# Fitting a minibinder to a greasy patch ringed with arginines

The site on this SCP2 domain-containing protein from Actinomycetes poses two chemical problems at once. Its methionines and leucines offer a nonpolar surface to cover, but around them sit several arginines and a lysine, positive groups that are costly to take out of water without a partner. A binder has to accommodate both.

The target sequence: MTPAVLRDLVNADEALVRRGRLVRGTVRIDVGGERWYLTIEQGRIAEAGTEVPGGAQTRLSLSAGQEEWDAFWEAEPRPGHHDLMALLRRRVLTVEGDTHLFMSHLRYIKDVLEKPRSVATRRIPS

The starting minibinder, 64 residues long: MTEKERIVDQFVDHYATLHRLFGLSEEELMSILAIEAISEAESKEEAVELFERSFEKLQKKINQ

Predicted structure:
């Protein structure tokens, strides 16, 4: 999964884009040691990458370890790994910056972050 | 369960959780929920319905 793939998945979902129409600014996602920057313009991801975008301040960051994102992005995540609220209750997701933006657009942000599940390969448990 | 019922239930779950974790005031919850309801709605009437149903259920859940 890369920021560019996430952008393409989100922008292909017009209902999701519409839901986020009041969202603008840059959101940083910390995926383990890698930083993803998503620049959002009225719900559409205009720019996605690992480099700090020029001219825009990051409004919000969401941080978790690689293993937590891997579990969250499974096609059928286990209980406790399936929901941003579960990650918050377990203290494995950190939200920093404009937390009011996060709280005010939670269904949009949740569905953006869940998009990798749509291309996830179902794993055989061992 | 209808799509509106699913959205209302998800709003209630999300904001009850955030209230417990961050100690949100009633005014903060109203503001946040209003923005979410507007974002989901296709009309002013739908936004009002989503907000009212969700806030009523949320208040009951928080006060239990």
């Amino acid at each position: 999964m890369t920021p560019a793939v996430l952008r393409d998945l989100v922008n292909a979902d017009e209902a999701l884009v519409r839901r986020g129409r009041l969202v603008r600014g840059t959101v940083r996602i910390d995926v383990g040691g890698e930083r993803w920057y998503l620049t959002i313009e009225q719900g559409r991801i205009a720019e996605a990458g690992t480099e700090v975008p020029g001219g825009a301040q990051t409004r919000l960051s969401l941080s978790a370890g690689q293993e937590e994102w891997d579990a969250f992005w499974e096609a059928e995540p286990r209980p406790g790994h399936h929901d941003l609220m579960a990650l918050l209750r377990r203290r494995v997701l950190t939200v920093e910056g404009d937390t009011h933006l996060f709280m005010s657009h939670l269904r949009y942000i949740k569905d953006v972050l869940e998009k990798p599940r749509s291309v996830a390969t179902r794993r055989i448990p061992s | 369960m209808t799509e509106k019922e699913r959205i209302v239930d998800q709003f209630v779950d999300h904001y009850a959780t955030l209230h417990r974790l961050f100690g949100l005031s009633e005014e903060e919850l109203m503001s946040i929920l209003a923005i979410e309801a507007i974002s989901e709605a296709e009309s002013k009437e739908e936004a009002v319905e989503l907000f009212e149903r969700s806030f009523e259920k949320l208040q009951k859940k928080i006060n239990q």

The binder meets the site with two helices. Helix 1 lies across target Met85, Leu88, Met103 and Leu106, while helix 2 runs past target Ser104 toward Arg18, Arg19 and Arg21. Each design adds a few edits to the template, meaning the best design so far. All structures and effects here are computed by a predictive model, and none has been checked by experiment.

## Design 1

Q: What happens with histidine in place of Leu21 and asparagine in place of both Ala41 and Glu42?

A: The predicted effect is strongly negative. The model finds no reliable placement for the binder, so there are no new contacts to inspect. In the template, Leu21 on helix 1 rests against target Leu88, a nonpolar pairing that histidine may serve poorly, though the two loop edits could also contribute.

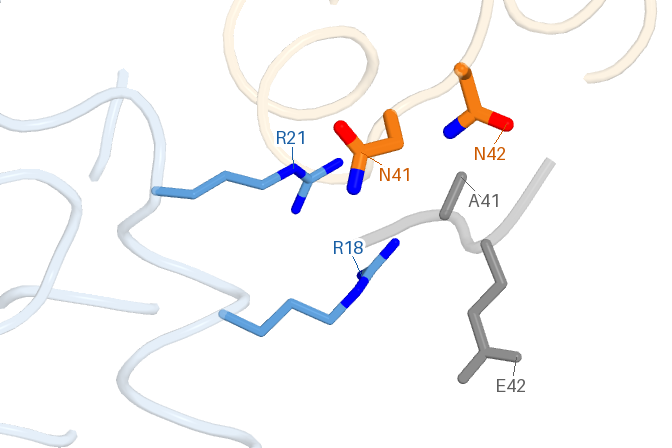
Asparagine in place of Ala41 and Glu42, laid onto the template's pose near target Arg18 and Arg21, with old side chains gray, new ones orange and target residues blue. In every panel, a dashed line is a polar contact in that particular model; the description keeps to bonds found in a majority of the models.

## Design 2

Q: How does the binder fare with glutamate in place of Arg6, lysine in place of Leu24 and asparagine in place of Ile35?

A: The predicted effect is negative, and large. Glu6 removes a like-charge encounter with target Arg107, and Lys24 still reaches target Met103. On helix 2, however, Asn35 only grazes target Ser104, where isoleucine sits snugly. Poorer packing may outweigh the electrostatic relief.

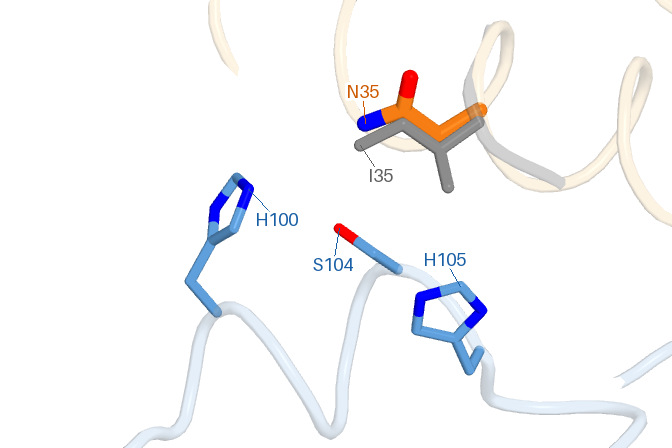
Asparagine in place of Ile35, beside target His100, Ser104 and His105.

## Design 3

Q: What comes of tyrosine in place of Thr17 and lysine in place of Ile32?

A: This pair has a strongly negative predicted effect. Both new residues keep the old packing partners, with Tyr17 hydrogen bonding to the backbone of target Arg89 and Lys32 to target His100. But binder Leu21 loses target Leu88. The bulky ring may disturb its neighbors, or lysine's charge may be unwelcome beside target Met103.

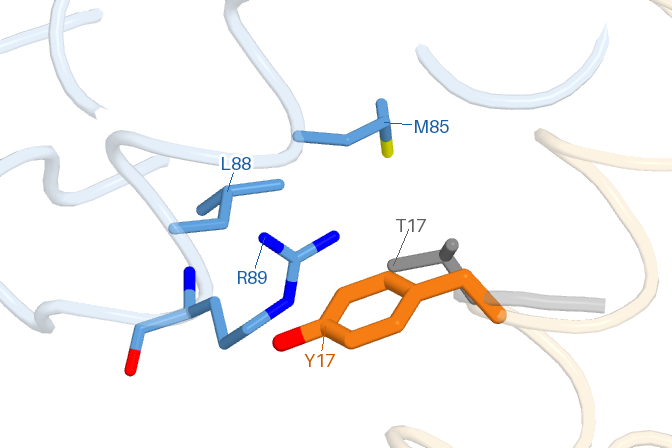
Tyrosine in place of Thr17, with target Met85, Leu88 and Arg89.

## Design 4

Q: What about alanine in place of Leu18 and histidine in place of Glu36?

A: The predicted effect is negative. Leu18 on helix 1 spans target Met85 and Met103, whereas alanine reaches only Met103. On helix 2, His36 loses glutamate's hydrogen bonds to the backbone of target Leu106 and Arg107. Either loss could account for the decline.

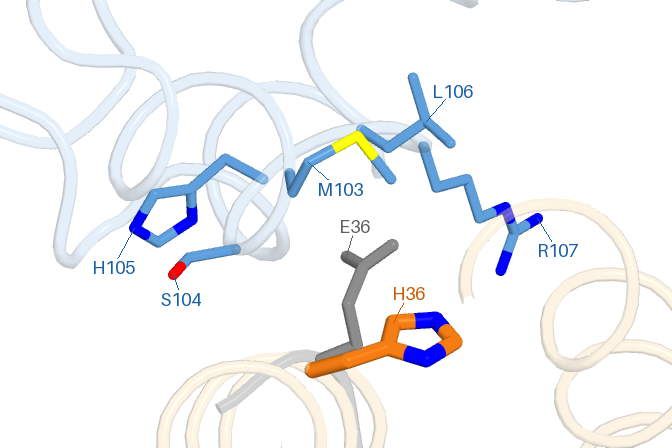
Histidine in place of Glu36, beside the target stretch from Met103 to Arg107.

## Design 5

Q: What follows from valine in place of Leu21, tyrosine in place of Leu24 and asparagine in place of Ser31?

A: Together they have a negative predicted effect. Valine, a carbon shorter than leucine, no longer meets target Leu88, which suggests that reach matters as well as greasiness. Tyr24 keeps the contact with target Met103, and Asn31 gives up only a faint one with target His100.

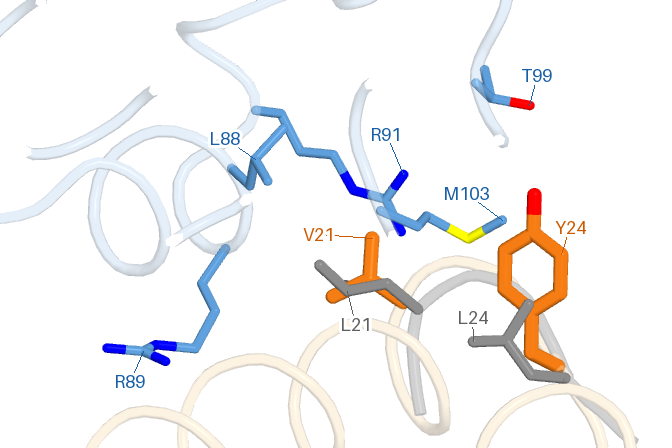
Valine in place of Leu21 and tyrosine in place of Leu24, near target Leu88, Arg89 and Met103.

## Design 6

Q: How does the interface respond to aspartate in place of His14 and glutamate in place of Arg20?

A: The predicted effect is positive, and both edits enter the template. Asp14 gives up histidine's contact with target Met85, keeps target Leu106 and forms a salt bridge with target Lys110. Glu20 pairs with target Arg89, where the binder's arginine has no steady partner. These two bridges from helix 1 plausibly outweigh bringing Asp14 near target Asp83, though neither edit can take the credit alone.

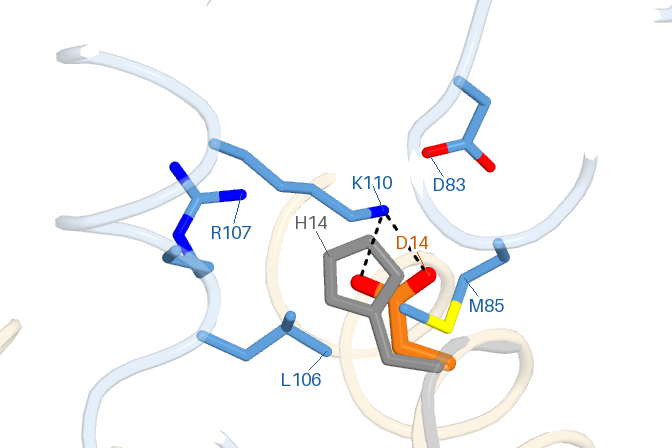
Aspartate in place of His14, among target Asp83, Met85, Leu106 and Lys110.

## Design 7

Q: What does glutamine do in place of both Glu40 and Ala41?

A: The predicted effect is neutral, so the template stays. Gln40 trades salt bridges with target Arg19 and Arg107 for packing against Arg107, while the backbone of Gln41 adds a hydrogen bond to target Arg21. Either those bridges are worth little or the new contacts compensate.

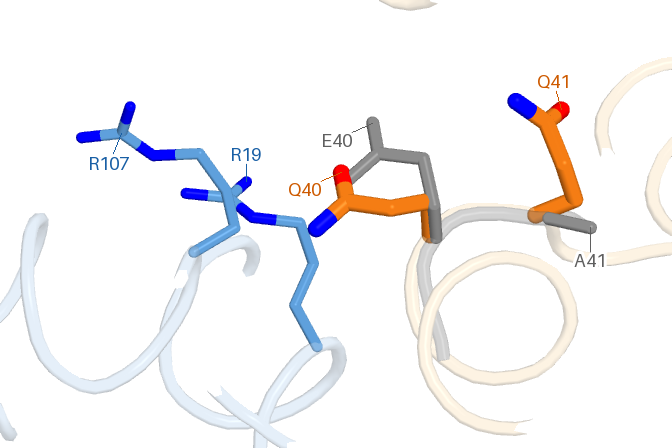
Glutamine in place of Glu40 and Ala41, with target Arg19 and Arg107.

## Design 8

Q: What happens with glutamine in place of Glu20, threonine in place of Ile32 and lysine in place of Ile35?

A: Here the predicted effect is negative. Uncharged Gln20 loses the bridge to target Arg89. Thr32 still touches target Met103 and Lys35 target Ser104, but both are more polar than isoleucine. The cost may lie in the missing charge pair, the less greasy face of helix 2, or both.

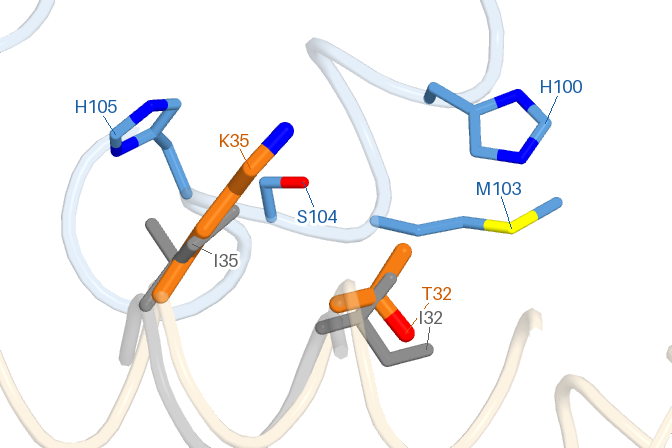
Threonine in place of Ile32 and lysine in place of Ile35, facing target His100, Met103 and Ser104.

## Design 9

Q: How do asparagine in place of Asp14, leucine in place of Phe22 and glycine in place of Ala41 play out?

A: Their predicted effect is strongly negative. No trustworthy complex emerges, so explanations are tentative. Asparagine cannot reproduce the salt bridge to target Lys110, leucine offers target Met103 less surface than phenylalanine, and glycine may loosen the loop beside target Arg18.

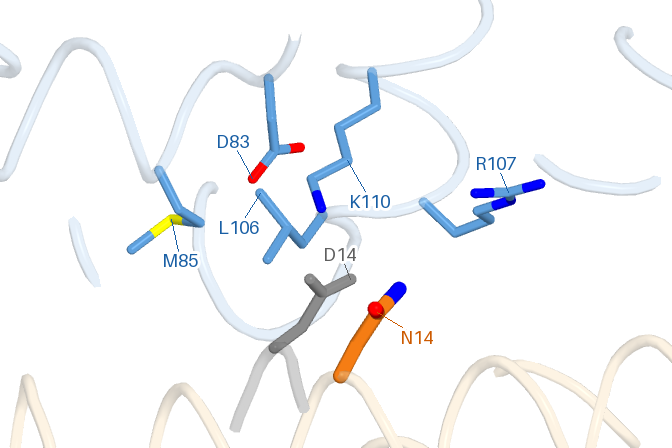
Asparagine in place of Asp14, with target Asp83, Leu106 and Lys110.

## Design 10

Q: What comes of valine in place of Ile32, glutamine in place of Glu36 and arginine in place of Glu42?

A: The predicted effect is positive, and the template takes all three edits. Gln36 keeps the hydrogen bonds to the backbone of target Leu106 and Arg107, and its own backbone gains one to that of target Ser104. Val32 preserves isoleucine's contacts, Arg42 merely brushes target Arg18 as before, and binder Tyr15 now leans on target Met103. A neutral amide may be cheaper to bury than a carboxylate, but the glutamine is not tested alone.

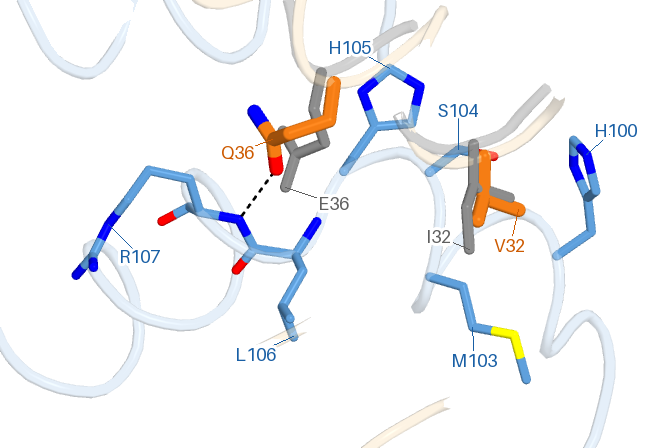
Glutamine in place of Glu36 and valine in place of Ile32, along target Met103, Ser104, Leu106 and Arg107.

## Design 11

Q: What about glycine in place of Glu20, tyrosine in place of Leu24 and serine in place of Ala41?

A: The combination has a negative predicted effect. Gly20 forfeits the bridge to target Arg89, and glycine also tends to destabilize helices. Tyr24 stays on target Met103, but binder Phe22 slips off it. An extra backbone hydrogen bond from Ser41 to target Arg21 apparently cannot make up the difference.

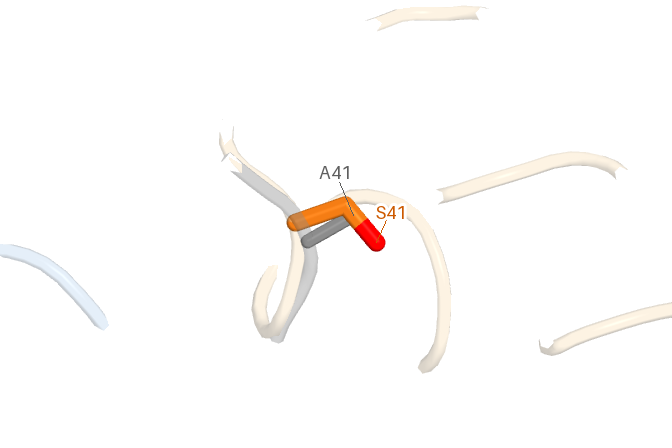
Serine in place of Ala41, with no target residue near enough to draw.

## Design 12

Q: What follows from glycine in place of Ser39 and glutamine in place of Arg42?

A: The predicted effect is about neutral, and neither edit is kept. Binder residue 39 bonds to target Arg21 through its backbone, which glycine can also do. Gln42 remains at the fringe of target Arg18.

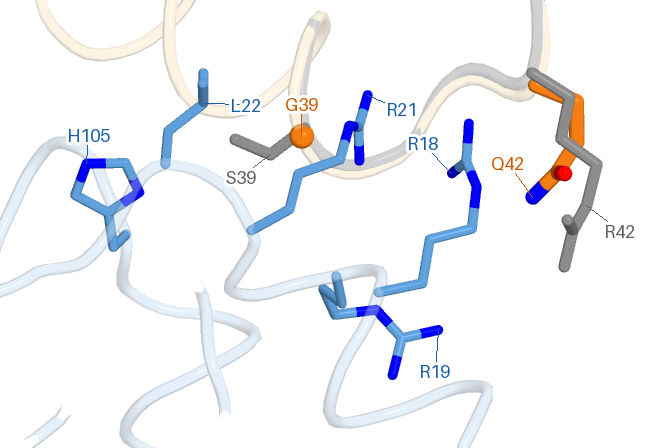
Glycine in place of Ser39 and glutamine in place of Arg42, near target Arg18, Arg19 and Arg21.

## Design 13

Q: How does the binder fare with phenylalanine in place of Leu24 and tryptophan in place of Ser39?

A: A strongly negative predicted effect follows. Phe24 spreads onto target Thr99 and His100, and Trp39 lies against target Arg18, Arg19 and Arg21 without the old backbone hydrogen bond. The binder shifts, its Tyr15 losing target Met103 and its Leu18 losing target Met85. The large rings seem to gain peripheral contacts at the expense of central ones.

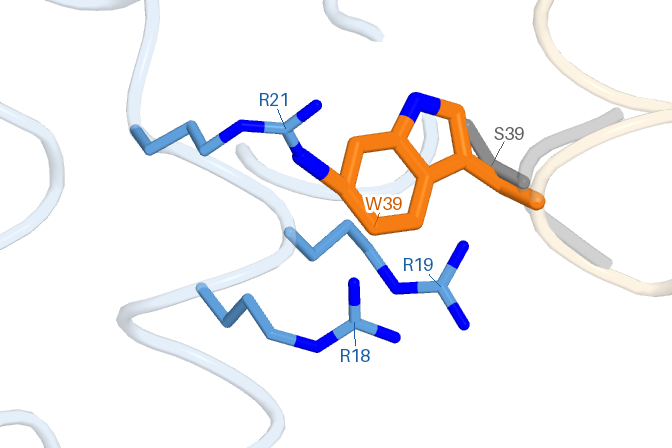
Tryptophan in place of Ser39 beside target Arg18, Arg19 and Arg21, with the old binder laid onto the new pose.

## Design 14

Q: What happens with glutamate in place of Asp14 and lysine in place of Leu21?

A: The predicted effect comes out negative. Glu14 retains target Leu106 and Lys110 while escaping the like charge of target Asp83. Lys21 is the likelier cause, since it abandons leucine's packing against target Leu88 and Arg89 and puts a positive charge near target Arg91.

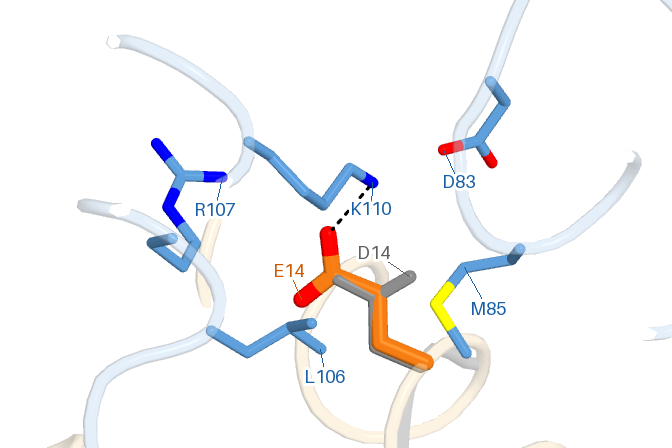
Glutamate in place of Asp14, among target Asp83, Leu106 and Lys110.

## Design 15

Q: What comes of glutamine in place of Leu21, asparagine in place of Ser31 and lysine in place of Glu40?

A: The predicted effect is negative by a wide margin. Gln21 still meets target Leu88 but leaves Arg89, whose bridge to binder Glu20 also breaks. Lys40 loses the bridge to target Arg19, and Asn31 has no lasting contact. Losing two charge pairs while adding positive charge near arginines probably explains much of the drop.

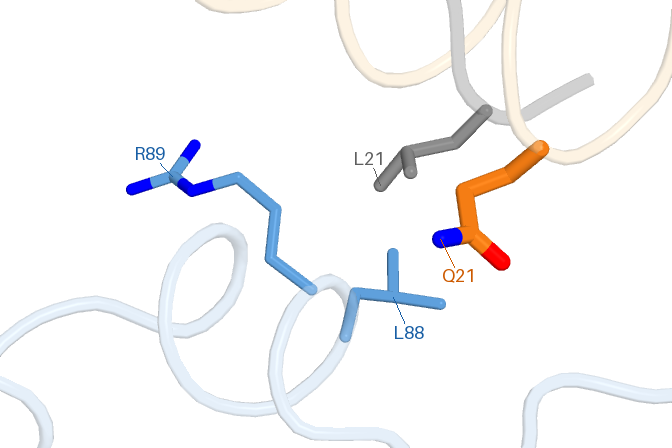
Glutamine in place of Leu21, next to target Leu88 and Arg89.

## Design 16

Q: How do leucine in place of Val32, asparagine in place of Ala41 and proline in place of Arg42 play out?

A: Their predicted effect is neutral, leaving the template unchanged. Leu32 covers target Met103 and Ser104 as valine does, and Pro42 stays marginal. Backbone hydrogen bonds to target Arg18 and Ser104 disappear, perhaps offset by new contacts from binder Glu3, Ile7 and Phe11 to target Arg107.

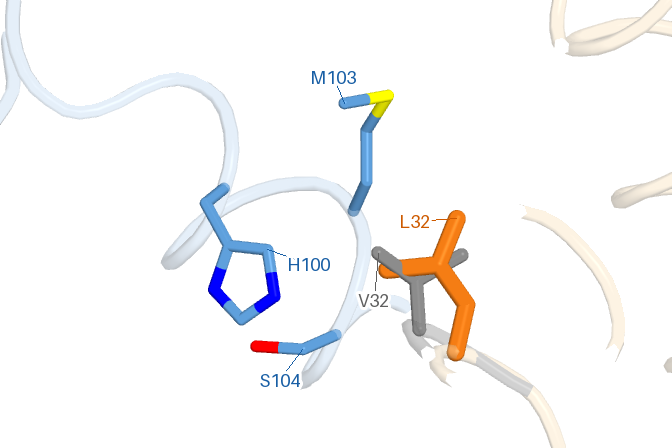
Leucine in place of Val32, with target His100, Met103 and Ser104.

## Design 17

Q: What about lysine in place of Leu24, valine in place of Ile35 and glutamine in place of Glu40?

A: This design's predicted effect is negative. Lys24 and Val35 keep their partners, but binder Phe22 loses target Met103, and Gln40 cannot bridge to target Arg19. Since design 7 tolerates Gln40, thinner packing around target Met103 and Ser104 seems the better explanation.

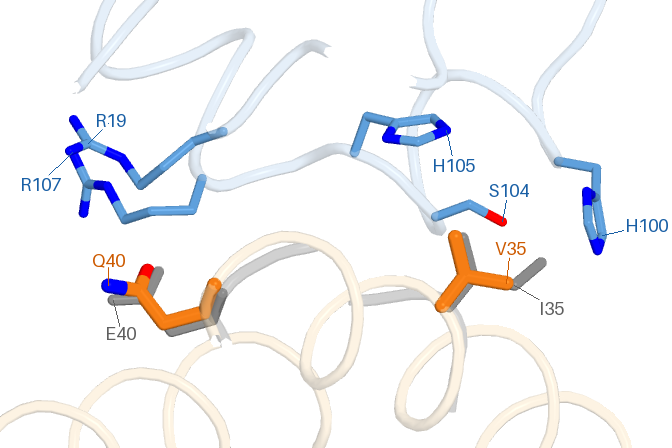
Glutamine in place of Glu40 and valine in place of Ile35, near target Arg19, Ser104 and Arg107.

## Design 18

Q: How does the interface respond to phenylalanine in place of Leu18 and asparagine in place of Ser39?

A: The predicted effect is negative. Like leucine, Phe18 touches target Met85, Met103 and Leu106, and Asn39 adds hydrogen bonds to target Ser104 and His105. Yet binder Tyr15 loses both its packing and its hydrogen bond with target Met103, possibly because the new ring crowds it.

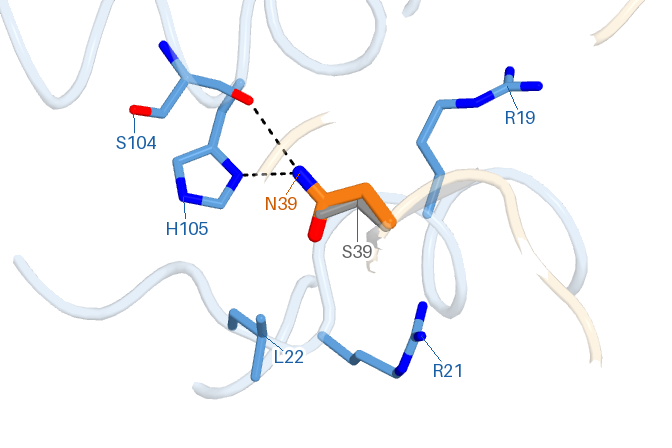
Asparagine in place of Ser39, with target Arg21, Ser104 and His105.

## Design 19

Q: What follows from isoleucine in place of Thr17 and arginine in place of Ile38?

A: The predicted effect is roughly neutral, and the template stands. Ile17 fits against target Met85 and Arg89 without threonine's hydrogen bond. Arg38 keeps the backbone bond to target Arg21 and adds contact with target Leu22, so small gains and losses may cancel.

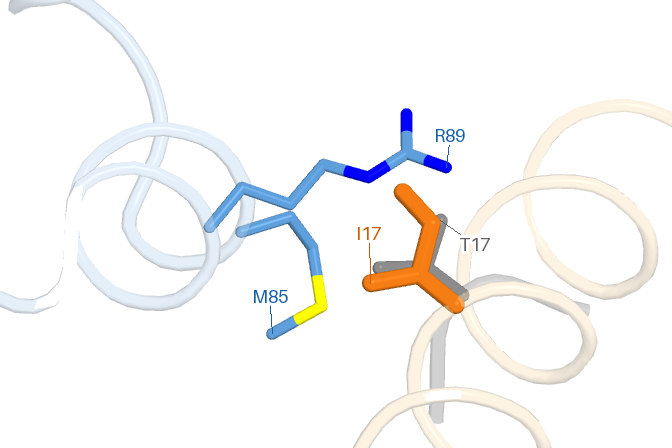
Isoleucine in place of Thr17, against target Met85 and Arg89.

## The final design and what this target wants

The best overall is design 10, with a strongly positive predicted effect relative to the start. It carries aspartate in place of His14, glutamate in place of Arg20, valine in place of Ile32, glutamine in place of Glu36 and arginine in place of Glu42.

Its sequence: MTEKERIVDQFVDDYATLHELFGLSEEELMSVLAIQAISEARSKEEAVELFERSFEKLQKKINQ

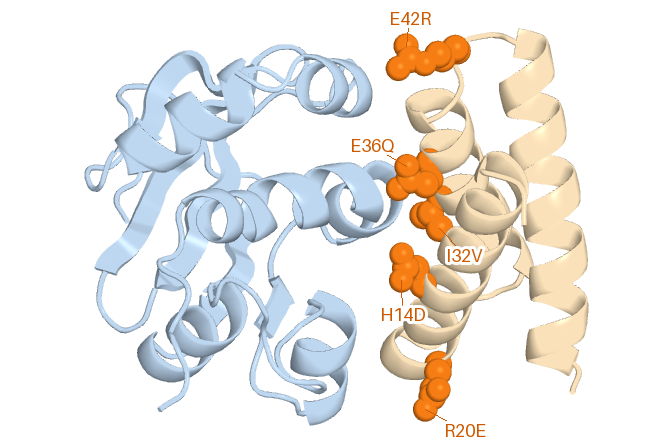
The whole final complex, with the target pale blue, the binder pale orange and side chains that differ from the start as orange spheres.

Because every design combines edits, preferences at single positions are inferences. The predictions favor a closely fitted nonpolar center, with binder Leu18, Leu21, Phe22 and Leu24 covering target Met85, Leu88, Met103 and Leu106, and binder Tyr15 hydrogen bonding to the backbone of target Met103. On helix 2, they favor an aliphatic residue at position 32, isoleucine at 35, and glutamine at 36 to engage the backbone of target Leu106 and Arg107.

Around that center, they favor acids with specific partners: binder Asp14 for target Lys110 and binder Glu20 for target Arg89. Binder positions 38 to 42, which make many of their contacts through the backbone, are more forgiving, and position 17 appears to accept threonine or isoleucine.

The predictions argue against shorter or polar side chains at binder position 21, lysine on the packing face or at position 40, and aromatic rings at positions 17, 18, 24 and 39. Against this target, an added contact seems to count for little if it unsettles the packing around the target's Met103.